Side-chain changes in a nanobody modelled against a CID domain-containing protein

The target is a CID domain-containing protein from Pancrustacea, possibly a single domain of it. The site is mostly helical, with a short adjoining loop, and mixes polar, hydrophobic and positively charged side chains. The binder is a 122-residue nanobody, numbered sequentially rather than by an antibody scheme. All structures and binding effects here are predictions from modelled interfaces, not measurements.

Target sequence: MAGFTESALSKKLNDLNASQQSIQTLSLWLIHHRKHYAPIVKMWSSEIAKGDEGRQLTLMYLANDVIQNSRKKGPEFNKEFAGVLREAFHVIGGPKLSDKTRKCISRLLQVWEERNVYDKKLVEGFTKAFGEYCFFSYLYLFSLKYTIKYLYL

Starting binder: QVQLVESGGGLVQPGGSLRLSCAASGFISNINSMGWYRQAPGKQRELVARFRYFEPPTYADSVKGRFTISGDNAKNTVYLQMNSLKPEDTAVYYCNAETKDLLTGEPTDSYWGQGTQVTVSS

This is the structural model for those sequences.
Amino acid sequence: MAGFTESALSKKLNDLNASQQSIQTLSLWLIHHRKHYAPIVKMWSSEIAKGDEGRQLTLMYLANDVIQNSRKKGPEFNKEFAGVLREAFHVIGGPKLSDKTRKCISRLLQVWEERNVYDKKLVEGFTKAFGEYCFFSYLYLFSLKYTIKYLYL
Amino acid sequence: QVQLVESGGGLVQPGGSLRLSCAASGFISNINSMGWYRQAPGKQRELVARFRYFEPPTYADSVKGRFTISGDNAKNTVYLQMNSLKPEDTAVYYCNAETKDLLTGEPTDSYWGQGTQVTVSS
Repeated sequence: MAGFTESALSKKLNDLNASQQSIQTLSLWLIHHRKHYAPIVKMWSSEIAKGDEGRQLTLMYLANDVIQNSRKKGPEFNKEFAGVLREAFHVIGGPKLSDKTRKCISRLLQVWEERNVYDKKLVEGFTKAFGEYCFFSYLYLFSLKYTIKYLYL
Repeated sequence: QVQLVESGGGLVQPGGSLRLSCAASGFISNINSMGWYRQAPGKQRELVARFRYFEPPTYADSVKGRFTISGDNAKNTVYLQMNSLKPEDTAVYYCNAETKDLLTGEPTDSYWGQGTQVTVSS
């Protein structure tokens, strides 16, 4: 599609799947249309709020790709996403979230800190909104679950 | 665990055609490339064709114009259309998939199928 419309964006977000190719193809198109960062991030936020766990993870990987790969083009996506990410992590998080998805999101936040995608203080805010337990408590609980699994199998 | 399943090999006369298929088991979201290698008896395994996302396919010189790699990205499947087959194309053909980290973009793992025999003989 040659031009940007919100209808085109909606269709592309609808077609998004968890594959690397799908995520990167849409990410490249979004970065090409980066002057439309505001409606892009707004619709992304809407899709997060509506999505099931798997869709929310896929959308977060899309946001990750856009944020990291648009940095050399300008700050627009980094800044606009920062304004919605706290709420997005809050919506995704909670006690019913699968261990797999929790691990993936926790790793995403770790990568963002390590690569200075966002500063440490902002990443700590995202982590708090996600409802992440203390890092040592999380690792301890994960280790205990693994031990119990092997003892009772 | 990733498993690659090849199909479509067999016996064919010179000048004939075969279509190889390779599917990755389960849903694997981080495949970066898929491709085909072959190994003839007494020879080293060689690249035949490779598909990487966002790049044109790569072919060995010996198969250019005769072989075509294509993919079905929704199914994590790659195909090799082999036309104008020659006795020198006789080999075990192996599917390969390479993954990368979706968060960092760095290469991670390489996976291989068990292979499928292609024999070109009159």

In the starting model, CDR1 lies against target Ala18 and Gln20, and CDR2 against target Gln21, Gln24 and Leu28. CDR3 reaches from target Gln20 and Tyr61 across to Arg107, Leu108, Val111 and Arg115. Throughout, changed residues belong to the binder and their contact partners to the target. Each trial modifies the best design so far, called the working design.

Trial 1. The changes are Asn32→Tyr in CDR1, Tyr53→Leu in CDR2, and Lys100→Phe and Leu102→Met in CDR3. Asn32 grazes target Gln20, Tyr53 rests on Gln21, Lys100 on Gln20, and Leu102 on Gln20 and Tyr61. The predicted verdict on binding is unfavorable. No reliable pose emerges; two new aromatic rings may crowd Gln20.

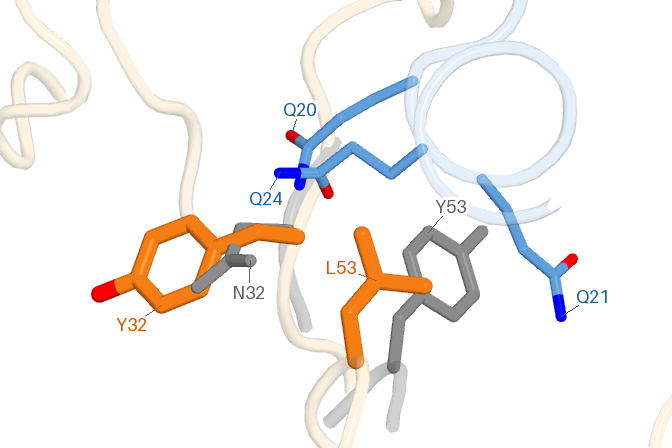
Tyr53→Leu and Asn32→Tyr near target Gln20, Gln21 and Gln24, overlaid on the earlier pose, with old side chains gray, new ones orange and target residues blue. In every panel, a dashed line is a polar contact in that particular model; only those that persist from model to model count as bonds in the text.

Trial 2. Asp101→Tyr and Leu103→Ser both alter CDR3. Asp101 forms a salt bridge with target Arg107, while Leu103 lies against Tyr61, Asn64, Arg107, Leu108 and Val111 and makes a backbone hydrogen bond to Gln68. The binder is predicted to hold the target less firmly, and its placement is uncertain. Losing both a charge pair and a hydrophobic anchor is a plausible cause.

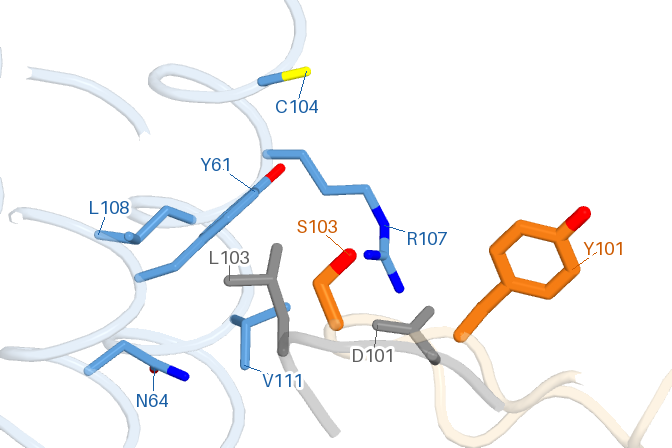
Leu103→Ser and Asp101→Tyr near target Tyr61, Arg107 and Leu108, overlaid on the earlier pose.

Trial 3. This variant combines Phe27→Met, Phe54→Thr, Leu103→Gln and Glu106→Gln. Phe27 touches target Ala18, Phe54 covers Gln24 and Leu28, Leu103 sits among Tyr61, Leu108 and Val111, and Glu106 pairs with Arg115. The changes weaken predicted binding, leaving no dependable pose. Polar groups at 54 and 103 probably suit their hydrophobic partners poorly.

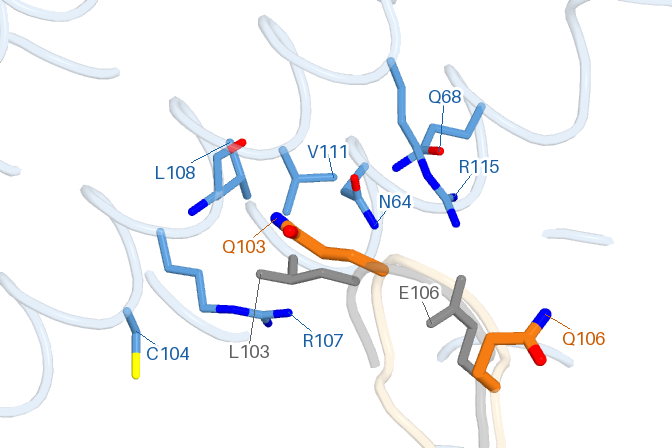
Leu103→Gln and Glu106→Gln near target Leu108, Val111 and Arg115, overlaid on the earlier pose.

Trial 4. Leu103→Asn alters the residue facing target Tyr61 and Leu108, and Thr104→Arg replaces one that touches Val111 and Arg115, with a backbone hydrogen bond to the latter. Affinity is expected to decrease, and the model cannot place the binder with confidence. An amide is costly to bury, and the new arginine may repel target Arg115.

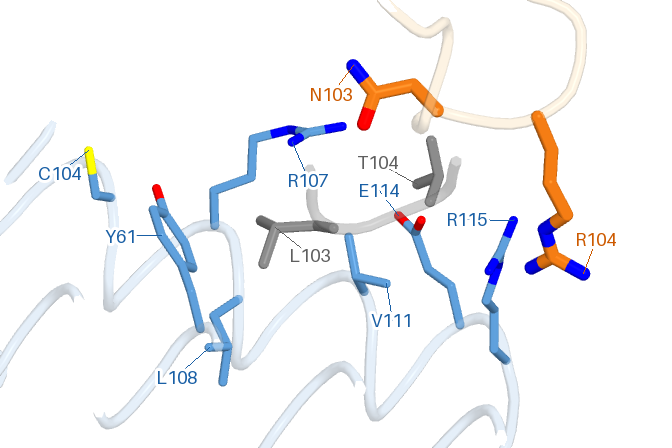
Leu103→Asn and Thr104→Arg near target Leu108, Val111 and Arg115, overlaid on the earlier pose.

Trial 5. The changes are Ser29→Phe and Tyr53→Phe. Ser29 touches target Ala18 and shares a backbone-to-backbone hydrogen bond with Gln20; Tyr53 contacts Gln21. The model expects diminished binding and offers no trustworthy pose. A rigid ring at 29 might disturb the backbone pairing, although the lost hydroxyl at 53 could also matter.

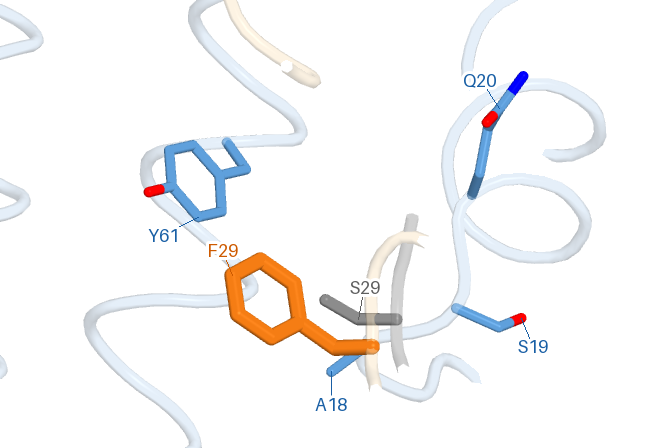
Ser29→Phe near target Ala18, Ser19 and Gln20.

Trial 6. Ser29→Phe and Tyr53→Phe, at the contacts with target Ala18, Gln20 and Gln21, are joined by Asn32→Thr and Leu102→Gly. Asn32 only brushes Gln20, whereas Leu102 leans on Gln20 and Tyr61. Modelled binding moves downward relative to the working design, without a settled pose. The additions do not rescue the phenylalanine pair, and glycine may loosen CDR3.

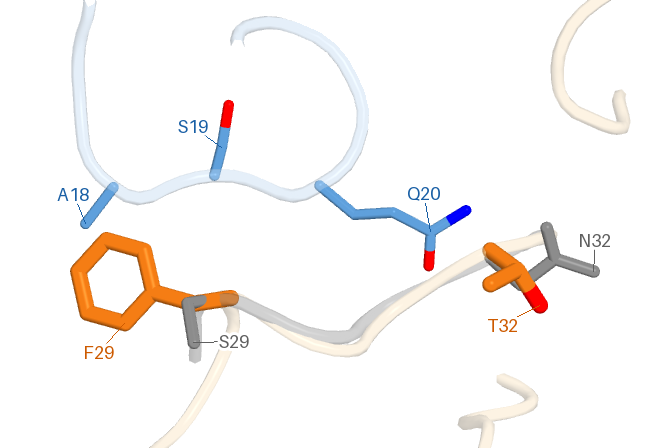
Ser29→Phe and Asn32→Thr near target Ala18, Ser19 and Gln20, overlaid on the earlier pose.

Trial 7. This variant carries Ile31→Ser, Asp101→Glu, Leu102→Ile and Glu106→Gln. Ile31 grazes target Gln20, Leu102 contacts Gln20 and Tyr61, and the two acids pair with Arg107 and Arg115 respectively. The predicted verdict is roughly neutral, so the starting sequence remains the working design. Glu101 keeps its salt bridge and Ile102 additionally reaches target Ile23, while Ser31 has no steady contact and Gln106 only skims Arg115. Binder Ser29 gains contact with Ser19, and Lys100 a backbone hydrogen bond to Gln20. These gains may offset the lost charge pair.

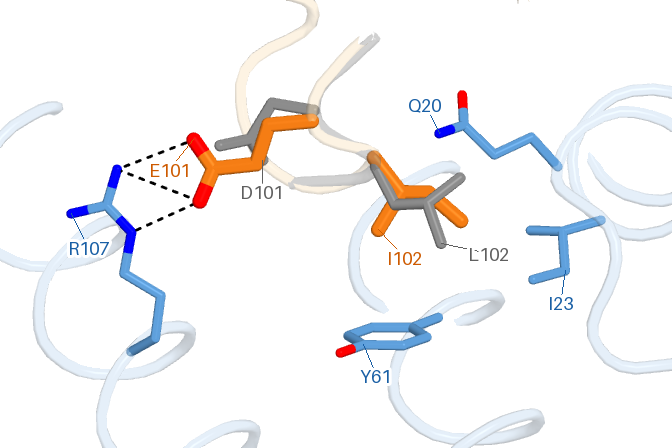
Leu102→Ile and Asp101→Glu near target Ile23, Tyr61 and Arg107.

Trial 8. The changes are Phe27→Asn, Asn32→His, Asp101→Trp and Leu103→Met. The old residues respectively touch target Ala18, graze Gln20, pair with Arg107 and occupy the patch around Leu108. The modelled grip on the target loosens, and no convincing pose remains. Methionine is still hydrophobic, so its shape or the loss of the acid at 101 may be responsible.

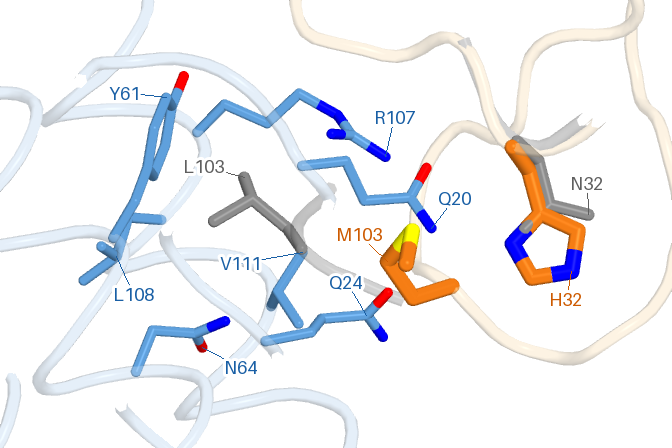
Leu103→Met and Asn32→His near target Gln20, Tyr61 and Leu108, overlaid on the earlier pose.

Trial 9. Phe27→Tyr, Ile31→Thr, Tyr53→Phe and Asp101→Thr alter contacts with target Ala18, Gln20 (a marginal one), Gln21 and Arg107, in that order. The set weakens computed binding and yields no reliable pose. Removing the salt bridge is a likely contributor, though Phe53 also recurs from earlier weaker variants.

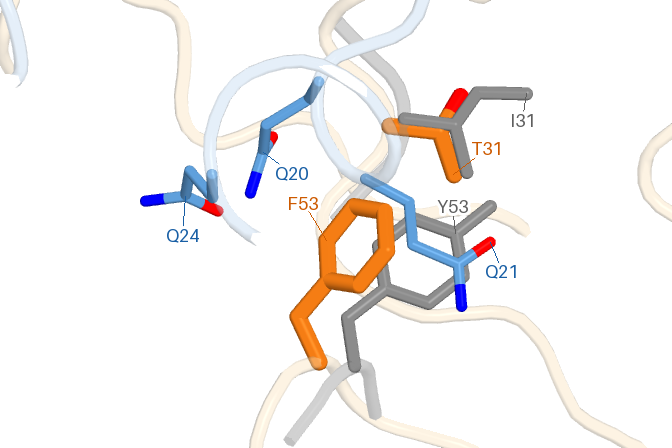
Tyr53→Phe and Ile31→Thr near target Gln20, Gln21 and Gln24, overlaid on the earlier pose.

Trial 10. This variant combines Phe27→Tyr, Tyr53→His, Leu103→Thr and Glu106→Arg. The old side chains meet target Ala18, Gln21, the Leu108 patch and Arg115, respectively. Predicted affinity decreases, and the binder's position is unresolved. Charge reversal beside Arg115 and a hydroxyl in the hydrophobic patch are both plausible liabilities.

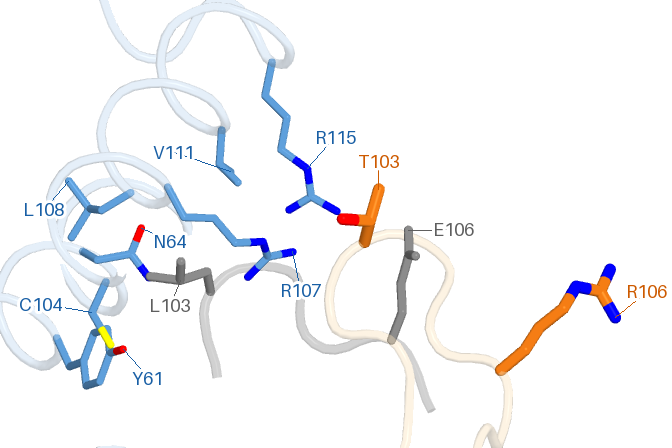
Leu103→Thr and Glu106→Arg near target Leu108, Val111 and Arg115, overlaid on the earlier pose.

Trial 11. Tyr53→Leu changes the contact with target Gln21, and Leu103→Val shortens the side chain lying against Tyr61, Asn64, Arg107, Leu108 and Val111. The model expects improved binding, and this becomes the working design. Leu53 still meets Gln21. Val103 keeps Tyr61, Leu108 and Val111, gives up Arg107, and makes backbone hydrogen bonds to Asn64 as well as Gln68. A compact hydrocarbon may let the loop settle closer, although the two changes are not separated.

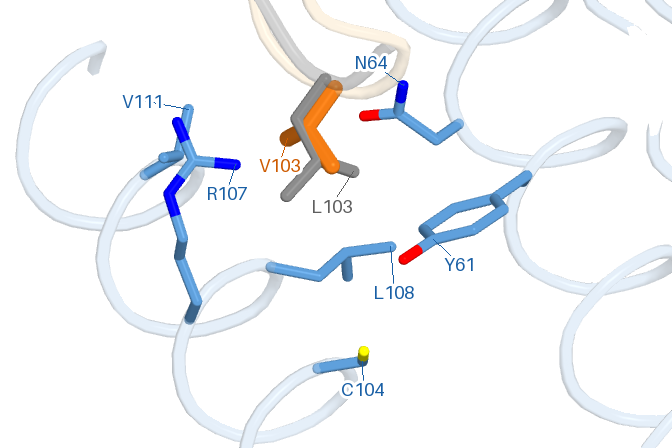
Leu103→Val near target Tyr61, Asn64, Leu108 and Val111.

Trial 12. The changes are Ser29→Gln, Asn32→Thr, Phe54→Ile and Leu102→Val. In the working design, Ser29 pairs with the backbone of target Gln20, Asn32 grazes Gln20, and Phe54 covers Gln24, Thr25 and Leu28. Leu102 touches Gln20 and Tyr61, with a backbone hydrogen bond to Asn64. Modelled binding moves sharply upward, and all four changes are carried forward.

Gln29 keeps the backbone bond and adds contact with Ala18 and Ser19, while Thr32 now rests against Gln20. Ile54 retains only Leu28, and Val102 keeps its side-chain partners but loses the Asn64 bond. Binder Asn30 gains a hydrogen bond to Gln20, and Lys100 exchanges packing there for a backbone hydrogen bond. A better fit around Gln20 may explain the gain, which cannot be assigned to one change.

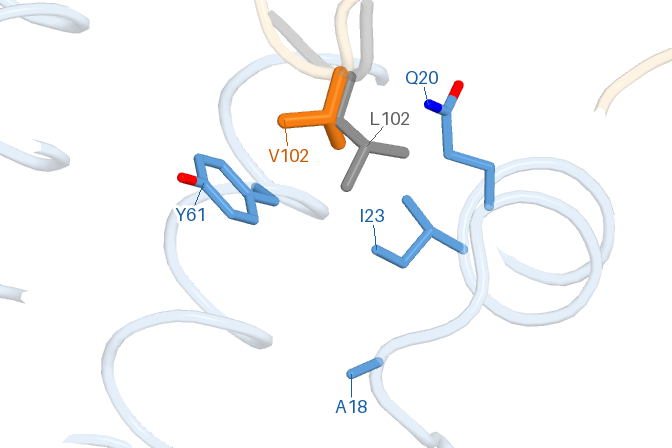
Leu102→Val near target Gln20, Ile23 and Tyr61.

Trial 13. Gln29→Val and Lys100→Ala replace two residues with backbone hydrogen bonds to target Gln20; Gln29 also touches Ala18 and Ser19. The computed verdict is unfavorable. Both bonds survive, but Val29 loses Ala18 and Ser19. Its shorter reach may account for the decline, though the lysine side chain could also contribute.

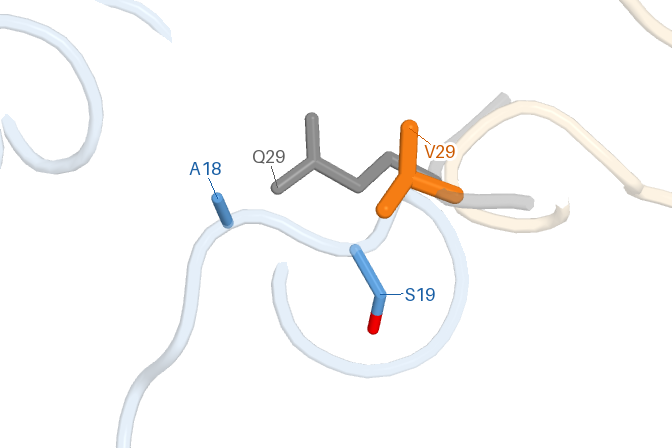
Gln29→Val near target Ala18 and Ser19.

Trial 14. This variant carries Asn30→Gln, Thr32→Gly, Asp101→Trp and Val102→Thr. Asn30 hydrogen-bonds to target Gln20, Thr32 rests on it, Asp101 pairs with Arg107, and Val102 touches Gln20 and Tyr61. The binder is predicted to hold the target far less firmly, with no dependable pose. The changes probably disrupt both the Gln20 cluster and the salt bridge.

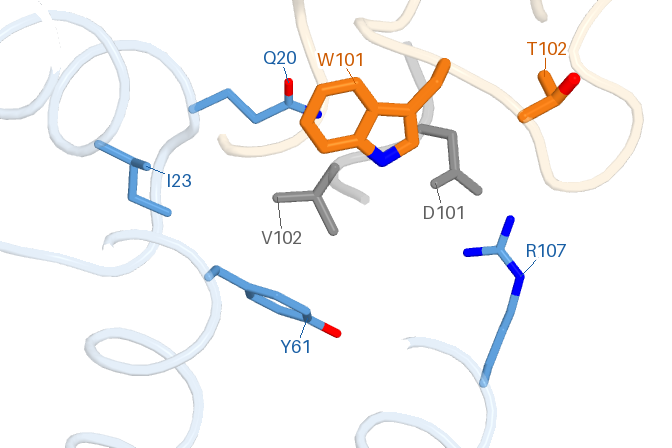
Asp101→Trp and Val102→Thr near target Gln20, Tyr61 and Arg107, overlaid on the earlier pose.

Trial 15. Ile28→Thr alters a CDR1 residue with no steady target contact, and Lys100→Ala one whose backbone bonds to target Gln20. The pair greatly weakens predicted binding and leaves the pose uncertain. The contacts do not explain this. Because Ala100 retained a pose in trial 13, Ile28 may help shape its own loop.

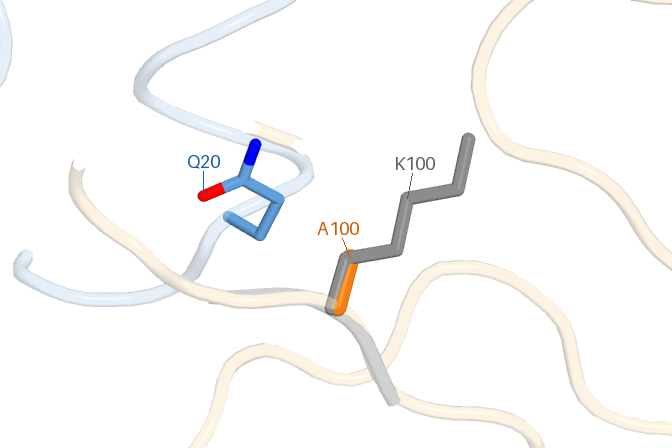
Lys100→Ala near target Gln20.

Trial 16. Leu53→Ile and Ile54→Val alter the CDR2 residues touching target Gln21 and Leu28, respectively. Affinity is expected to increase, and the variant becomes the working design. Ile53 now reaches Gln24 as well as Gln21, while Val54 keeps Leu28. These compact, branched side chains may fit the helix surface more closely together.

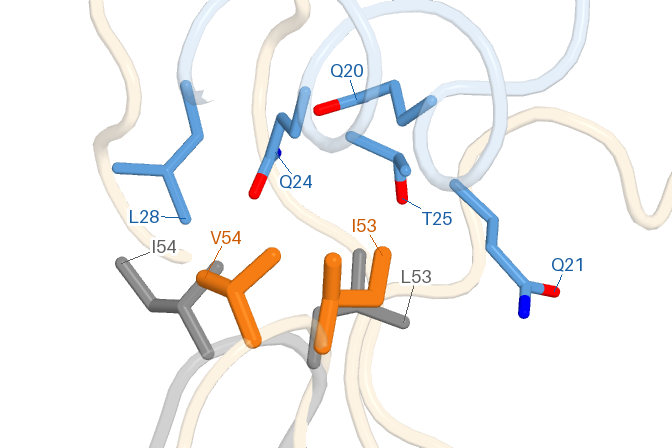
Leu53→Ile and Ile54→Val near target Gln21, Gln24 and Leu28.

Trial 17. The changes are Ile53→Leu and Thr104→Asn. Ile53 contacts target Gln21 and Gln24; Thr104 touches Val111 and Arg115, with a backbone hydrogen bond to the latter. The model expects greatly diminished binding and finds no secure pose. Leu53 was tolerated earlier, which points toward the loss of threonine's packing, although leucine was not then paired with Val54.

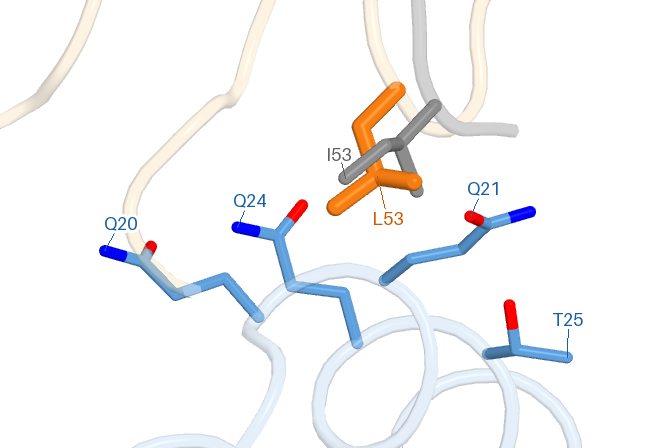
Ile53→Leu near target Gln21, Gln24 and Thr25, overlaid on the earlier pose.

The best design is that of trial 16, which carries Ser29→Gln, Asn32→Thr, Tyr53→Ile, Phe54→Val, Leu102→Val and Leu103→Val. Its modelled interface is confident, and its predicted binding is far better than that of the starting design.

Final binder: QVQLVESGGGLVQPGGSLRLSCAASGFIQNITSMGWYRQAPGKQRELVARFRIVEPPTYADSVKGRFTISGDNAKNTVYLQMNSLKPEDTAVYYCNAETKDVVTGEPTDSYWGQGTQVTVSS

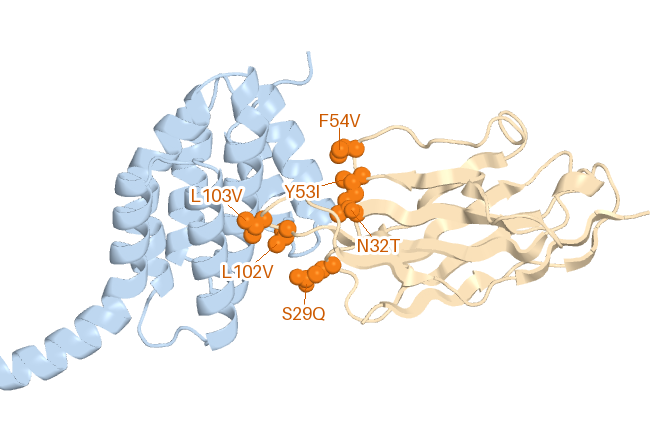
The whole final complex, with the target pale blue, the binder pale orange and side chains that differ from the start as orange spheres.

The predictions favor compact, branched hydrophobic side chains on this target's helices. Binder Val103 sits among target Tyr61, Leu108 and Val111, with backbone hydrogen bonds to Asn64 and Gln68, and Val102 meets Gln20 and Tyr61. In CDR2, Ile53 covers target Gln21 and Gln24, and Val54 meets Leu28; framework Asn73 adds a hydrogen bond to Gln21.

Target Gln20 is the polar hub, engaged by the backbones of binder Gln29 and Lys100, a hydrogen bond from Asn30 and packing from Thr32. The target's arginines favor an acid at binder position 101 for Arg107, with Thr104 and Glu106 at Arg115, although Glu106 appears more negotiable.

The predictions argue against polar residues or methionine at 103, a neutral residue at 101, arginine near target Arg115, phenylalanine at 29 or 53, and casual replacement of Ile28, Lys100 or Thr104. Every trial combines changes, so these preferences are inferences rather than isolated effects.